User: The target is an Rrf2 family transcriptional regulator from Bacillota: MQLSSRFPVAVQILIIIAWCPEDVKVTSEALAVSVNTNPVLIRRIMGYLKKAGLIAISSGTGGAKLTRSTEEITLLAVYRAVELTDQHALFGLHAHPNAYCPIGCRINDVLRPPLEEARNALEGSLAKVTIQELLSSFPPFDYAILKHLKL

The starting design is a 74-residue minibinder: SPPSRPFRALLSMLVPAYRMIERGASERAIQQMMSFVRRLAEQAGLSPEERRALRRNFRHLRRLLRERRRRQQQ

A model of the two together, with the target as the first chain:
Amino acid sequence: MQLSSRFPVAVQILIIIAWCPEDVKVTSEALAVSVNTNPVLIRRIMGYLKKAGLIAISSGTGGAKLTRSTEEITLLAVYRAVELTDQHALFGLHAHPNAYCPIGCRINDVLRPPLEEARNALEGSLAKVTIQELLSSFPPFDYAILKHLKL
Amino acid sequence: SPPSRPFRALLSMLVPAYRMIERGASERAIQQMMSFVRRLAEQAGLSPEERRALRRNFRHLRRLLRERRRRQQQ
Repeated sequence: MQLSSRFPVAVQILIIIAWCPEDVKVTSEALAVSVNTNPVLIRRIMGYLKKAGLIAISSGTGGAKLTRSTEEITLLAVYRAVELTDQHALFGLHAHPNAYCPIGCRINDVLRPPLEEARNALEGSLAKVTIQELLSSFPPFDYAILKHLKL
Repeated sequence: SPPSRPFRALLSMLVPAYRMIERGASERAIQQMMSFVRRLAEQAGLSPEERRALRRNFRHLRRLLRERRRRQQQ
């Protein structure tokens, strides 16, 4: 099992989009600054999120918006959008083990139940956490300071 | 013409930067926040007047940081 940096980056992207005011166009260039990575990687991950129906990207400048409320987006949905893009099994069991080996002929059947249990636990944990729950850990905007702003 | 909705939204995003200065956040963190807002502004299609107003606020934030640094040295 291997988890890439795609998943944490995708979650950060969604949190930033949700955190910014609606009138702000959140672009891959700005996201790259916040994530501290190159815009090409950001655009690729945004593509996965769009394909999964989690964001919409406006034509032209490419600003992103959420298509669902933050309470409806689970970490499991994000994980599936960016880590399971080809619907691969979470664990890659050996497709053709050695049938003439006492270990090899049985290994997939022996491993499948504990690996399935591990997969179910992982997915179950991710399904319990929403983007809204994570977002609530960040301070909201405080407009009481607007008098410091210069026009 | 009245300030655009994107401009007002971007201006409001500087409130967290002002708050960070007041709360003693690191200069690095404040500069990163300012850089984020600057990059959003570059792609927002703001008028020249709106861009000038944002630059004034960035200068104001930098001045407040310098004043904070000076007070901490006393």

How does it sit?

Model: Every structure and outcome here is computed, with nothing measured in an assay. Binder helix 1 lays Met13 and Pro16 against target Phe141, while its Arg19 forms a salt bridge with target Asp142. Helix 2 sets Met33 on target Trp19, Phe36 among target Ile16, Cys20, Ala30 and Ser34, and Leu40 on target Val24 and Ala30. Helix 3 holds the target's tail, His148 to Leu151.

User: With this as the parent sequence, would p.Ser12Leu + p.Phe36Val + p.Ala53Tyr + p.His60Trp make a stronger or weaker binder?

Model: Much weaker, by prediction, with no reliable placement. Valine probably underfills the site of binder Phe36, though the bulkier newcomers could also crowd target Tyr143 and the tail.

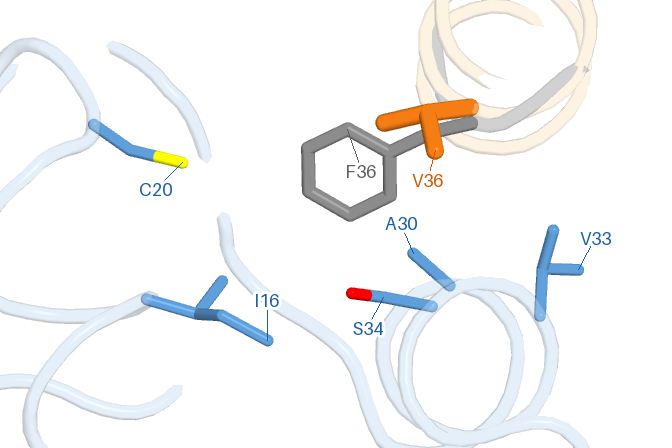
Binder p.Phe36Val on the parent's pose, old side chain gray and new orange, with target Ile16, Cys20 and Ala30 blue. These views use one predicted model apiece and draw its polar contacts as dashes; the text follows the consensus of the predictions, so the two can differ.

User: Which describes p.Pro16Arg + p.Gln32His + p.Asn57Gln, stronger or weaker?

Model: Predicted weaker. Binder Arg16 adds backbone hydrogen bonds to target Pro139 and Pro140, and binder His32 to target Val33. However, binder Gln57 loosens from the tail, and binder Met13 loses target Cys20 and Val24. Lost packing may outweigh the new bonds.

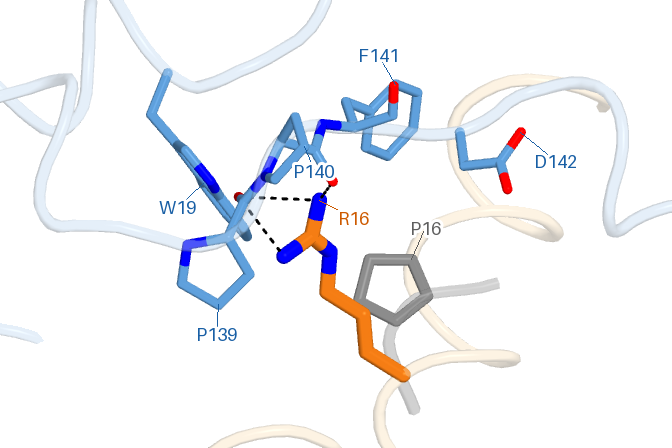
Binder p.Pro16Arg with target Trp19, Pro139 and Phe141.

User: Is p.Arg19Tyr + p.Phe36Leu + p.Ala53Asp tighter or looser?

Model: Far looser in the model, without a dependable pose. It removes the bridge to target Asp142 and the binder's Phe36 ring, and puts a charge beside nonpolar target Leu151.

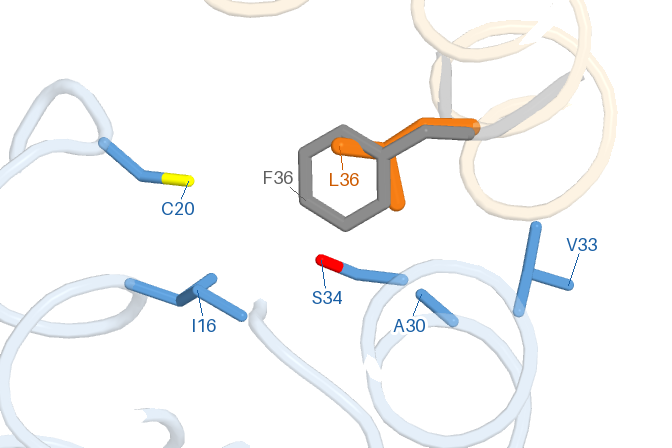
Binder p.Phe36Leu overlaid near target Ile16, Cys20 and Ala30.

User: Does p.Pro6Tyr + p.Ala9Leu + p.Ala53Val attach better?

Model: No, predicted attachment is far poorer, and its geometry uncertain. The binder's two alanines lie against target Pro21 and Leu151, where larger groups may not fit.

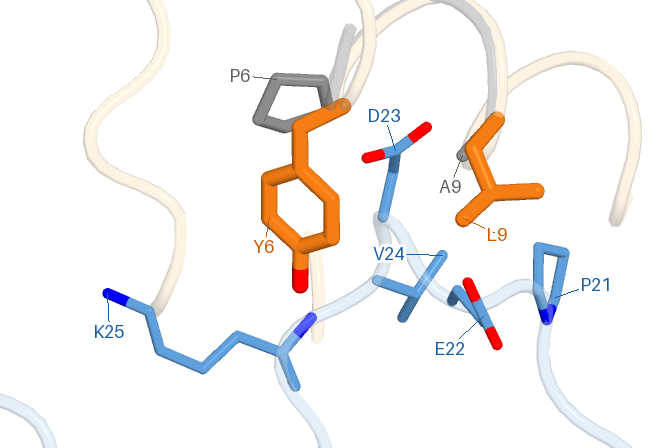
Binder p.Pro6Tyr + p.Ala9Leu overlaid near target Pro21 and Asp23.

User: Would p.Ala9Arg + p.Glu22Gly + p.Asn57Met strengthen or weaken binding?

Model: It is expected to weaken it greatly, leaving no clear pose. Methionine cannot reproduce asparagine's hydrogen bond to the target Lys150 backbone, and glycine may destabilize binder helix 1.

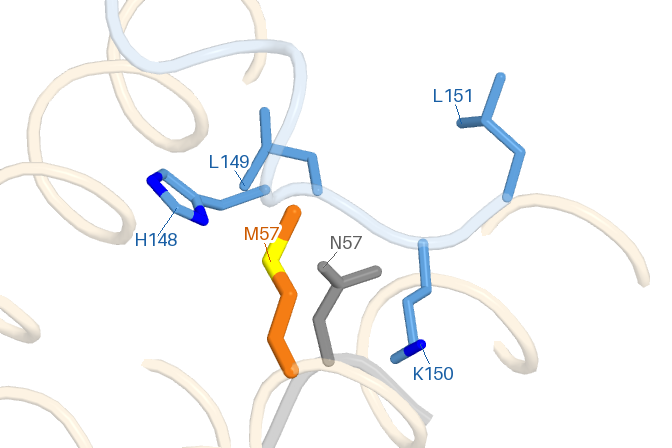
Binder p.Asn57Met overlaid near target Leu149 and Lys150.

User: Is p.Pro6Ile + p.Ala9Val + p.Leu40Val stronger or weaker than the parent sequence?

Model: Much weaker as computed, with placement unresolved. Binder Val40 may fall short of target Val24 and Ala30, while binder Val9 adds bulk against target Pro21.

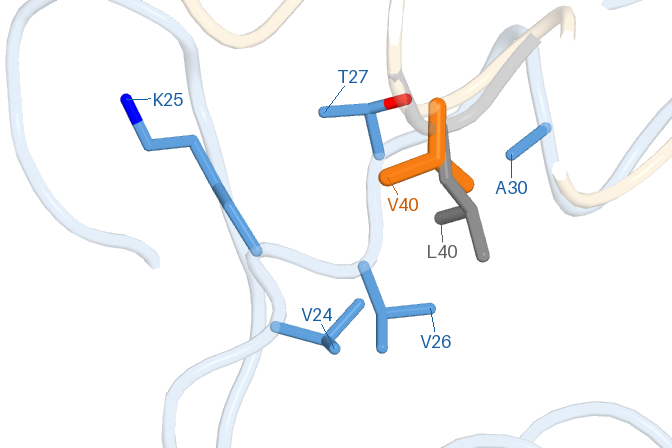
Binder p.Leu40Val overlaid near target Val24 and Ala30.

User: Does p.Tyr18Trp + p.Glu22Gln + p.Arg39Tyr + p.Leu40Arg bind more tightly or loosely?

Model: Far more loosely, by prediction, and without a trustworthy structure. One plausible cost is charged binder Arg40 facing nonpolar target Val24 and Ala30.

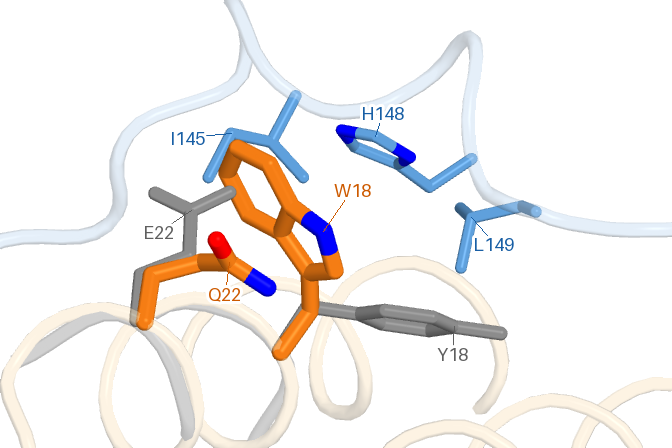
Binder p.Tyr18Trp + p.Glu22Gln overlaid near target Ile145, His148 and Leu149.

User: Is attachment better after p.Arg5Tyr + p.Met13Tyr + p.Gln43Ala + p.Asn57Phe?

Model: No, modelled attachment is much worse, with no settled pose. Flexible binder Met13 fits among target Cys20, Pro21, Val24 and Phe141, where a rigid ring might not. The side chains hydrogen bonding to target Thr27 and Lys150 also go.

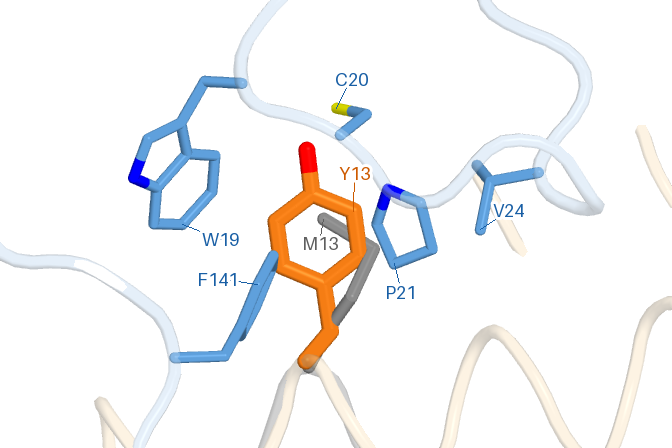
Binder p.Met13Tyr overlaid near target Pro21, Val24 and Phe141.

User: Would you call p.Arg5Glu + p.Arg19Tyr + p.Phe36Ser + p.Asn57Ala stronger or weaker?

Model: Far weaker in prediction, and not reliably docked. This trial strips the binder's Phe36 ring and its polar links to target Asp142 and Lys150, while placing an acid near target Asp23.

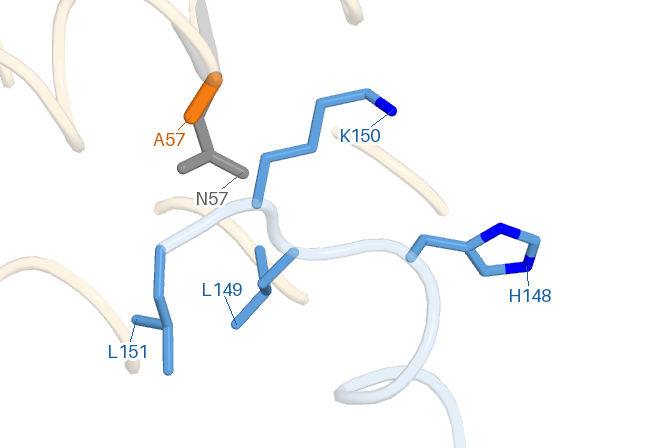
Binder p.Asn57Ala overlaid near target Leu149 and Lys150.

User: Which fits p.Phe7Tyr + p.Leu40Ile + p.Gln43Glu, stronger or weaker?

Model: Predicted much weaker. These are modest substitutions facing target Leu151, Val24 and Thr27, and without a credible pose the contacts do not explain so large a drop.

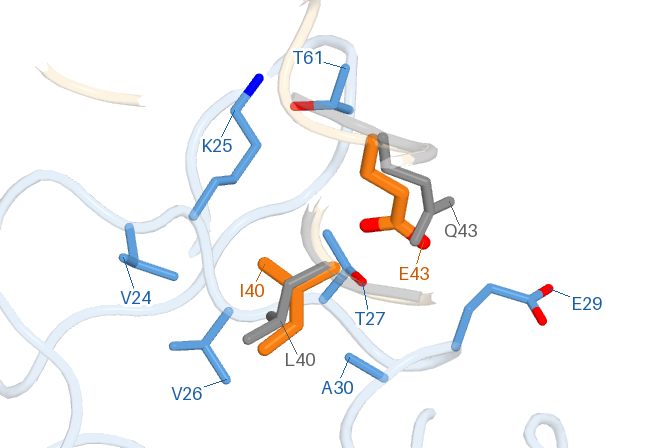
Binder p.Leu40Ile + p.Gln43Glu overlaid near target Val24, Thr27 and Glu29.

User: Tighter or looser with p.Arg5Glu + p.Arg39His + p.Arg63Pro?

Model: Far looser as modelled, with an uncertain arrangement. Removing the positive charge near target Lys150 could help, but proline probably disrupts binder helix 3, and binder Glu5 may repel target Asp23.

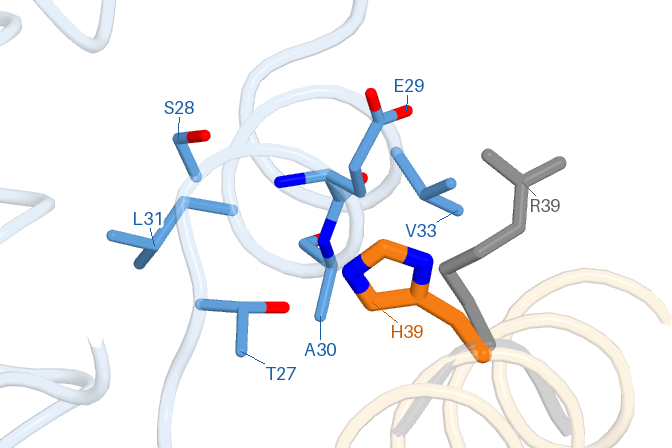
Binder p.Arg39His overlaid near target Glu29, Ala30 and Val33.

User: Does p.Val15Ala + p.Arg39Pro + p.Arg56Lys improve attachment?

Model: No, computed attachment falls sharply, and no firm pose emerges. Proline lacks the backbone hydrogen a helix needs and may distort binder helix 2 where it meets target Glu29, Ala30 and Val33. The starting design remains the parent sequence.

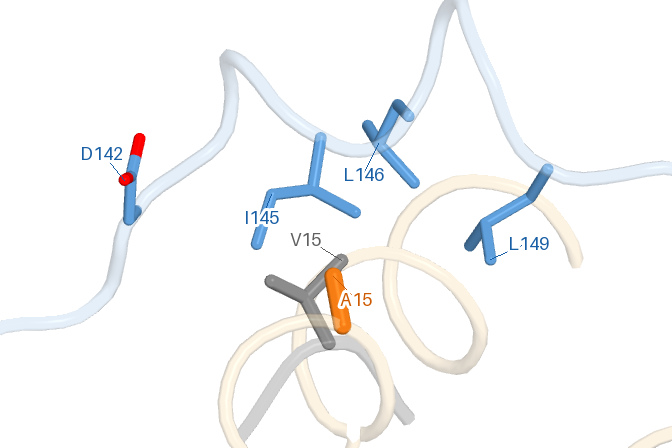
Binder p.Val15Ala with target Asp142, Ile145 and Leu146.

User: Would p.Gln32His + p.Met33Phe + p.Asn57Gln give a stronger or weaker binder?

Model: Stronger, by prediction, and it becomes the parent sequence. Binder His32 packs against target Val33 and hydrogen bonds to its backbone, where glutamine has no lasting contact. Binder Phe33 keeps methionine's partner, target Trp19, now ring against ring, while several hydrogen bonds to the tail disappear. Two of these substitutions also occur in the trial containing p.Pro16Arg, so the difference lies in adding Phe33 to the binder, keeping its Pro16, or both.

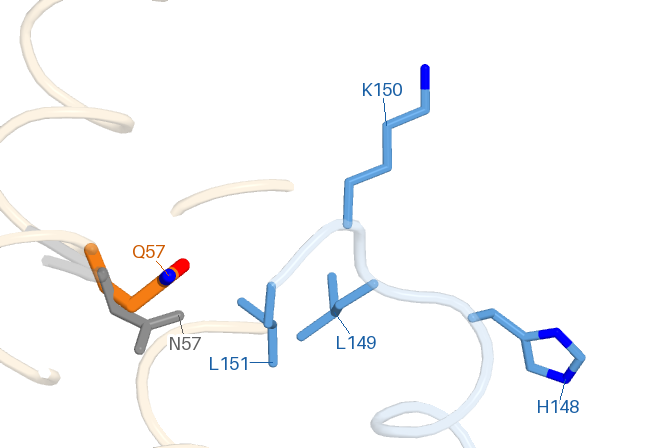
Binder p.Asn57Gln with target Leu149 and Lys150.

User: Against that parent sequence, is p.Tyr18Leu + p.Ala44Asn + p.Gly45Asp tighter or looser?

Model: Predicted tighter, so all three carry forward. The previously unengaged binder loop now reaches target Lys25: its Asn44 packs there and hydrogen bonds to the backbone, while its Asp45 only grazes the lysine. That may outweigh binder position 18 losing target Leu149.

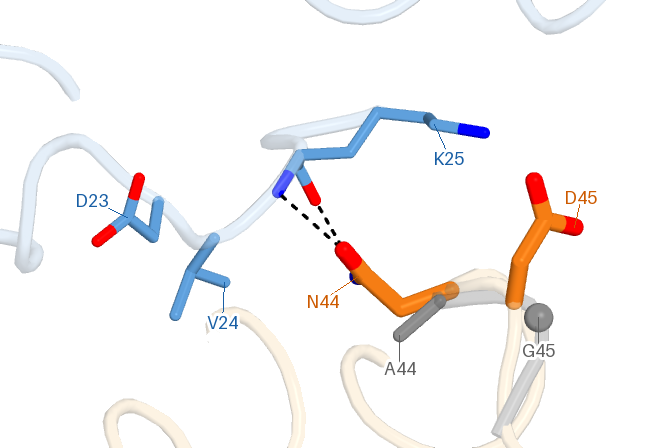
Binder p.Ala44Asn + p.Gly45Asp with target Asp23, Val24 and Lys25.

User: Is p.Arg5Lys + p.Ala9Ser + p.Val15Gly + p.Leu40Ala a better attachment than before?

Model: No, it is modelled as far worse, with no convincing placement. Alanine probably leaves a gap over target Val24 and Ala30, and glycine may loosen binder helix 1.

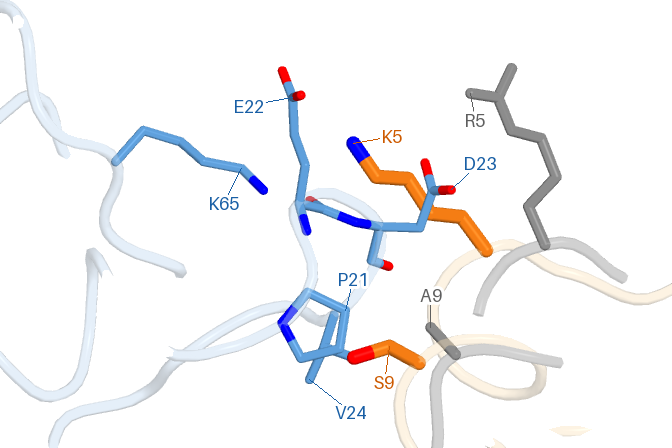
Binder p.Arg5Lys + p.Ala9Ser overlaid near target Pro21 and Asp23.

User: Would p.Phe36Glu + p.Leu40Thr + p.Gln43Asn be stronger or weaker?

Model: Much weaker as computed, with the pose undetermined. Two hydrophobic binder residues turn charged or polar, probably a poor match for target Ile16, Val24 and Ala30.

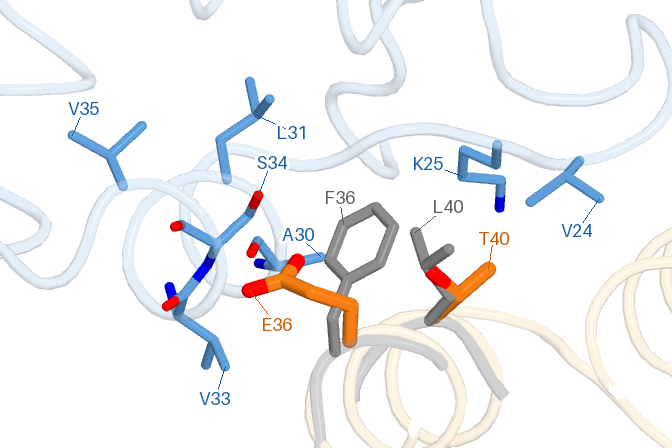
Binder p.Phe36Glu + p.Leu40Thr overlaid near target Val24, Ala30 and Ser34.

User: Which describes p.Val15Ala + p.Arg19Met + p.Arg39Ala + p.Gln43Gly, stronger or weaker?

Model: Stronger in the model, making it the parent sequence. It gives up salt bridges to target Asp142 and Glu29 and a hydrogen bond to target Thr27. In exchange, binder Ala15 meets target Leu146, and binder Leu40 gains target Val26. Smaller side chains may allow closer nonpolar packing, though no substitution is tested alone.

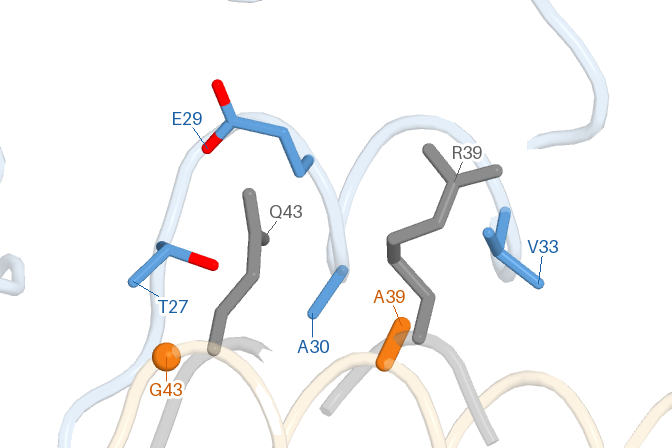
Binder p.Arg39Ala + p.Gln43Gly with target Thr27, Glu29 and Ala30.

User: Is p.Leu11Val + p.Leu14Thr + p.Ala15Gly + p.Gln57Trp tighter or looser?

Model: Predicted looser, so it is dropped. Binder Trp57 reaches target Ile145 and Leu149 but forfeits the hydrogen bond to target Lys150. Binder position 11 shifts from target Leu151 to Leu149, and binder position 15 loses target Leu146. The new ring apparently cannot compensate.

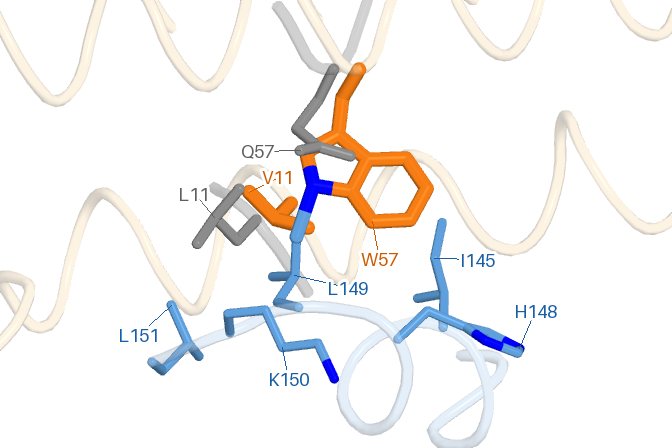
Binder p.Leu11Val + p.Gln57Trp with target Ile145, Leu149 and Lys150.

User: Which design is best overall, and what does this target want?

Model: The best carries p.Val15Ala + p.Tyr18Leu + p.Arg19Met + p.Gln32His + p.Met33Phe + p.Arg39Ala + p.Gln43Gly + p.Ala44Asn + p.Gly45Asp + p.Asn57Gln: SPPSRPFRALLSMLAPALMMIERGASERAIQHFMSFVRALAEGNDLSPEERRALRRQFRHLRRLLRERRRRQQQ

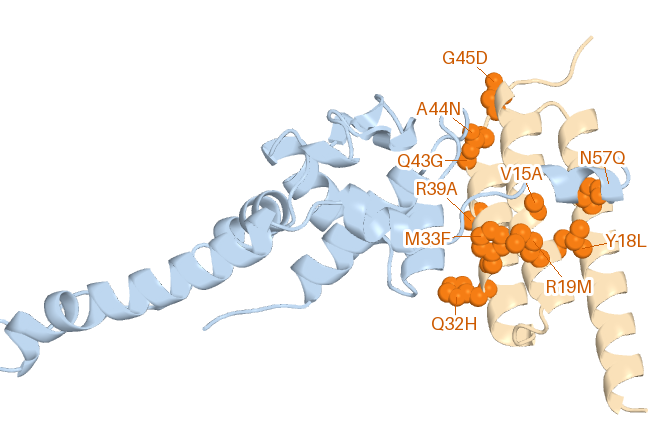
The final complex, target pale blue and binder pale orange, with substituted side chains as orange spheres.

Its predicted binding is far better than the starting design's, with a confidently modelled interface. The predictions favor a hydrophobic center on the binder: Met13 and Pro16 against target Trp19 and Phe141, Phe33 on target Trp19, Phe36 by target Ile16 and Cys20, and Leu40 across target Val24, Val26 and Ala30. Around it they favor small residues at binder positions 9, 15, 39 and 43. At the rim, binder His32, Asn44 and Gln57 hydrogen bond to the target backbone, and binder Arg5 pairs with target Asp23, while the bridges to target Glu29 and Asp142 appear dispensable.

They disfavor shrinking or charging binder positions 36 and 40, enlarging position 9, and introducing proline into helices 2 and 3. Because every trial combines substitutions, each of these preferences remains an inference.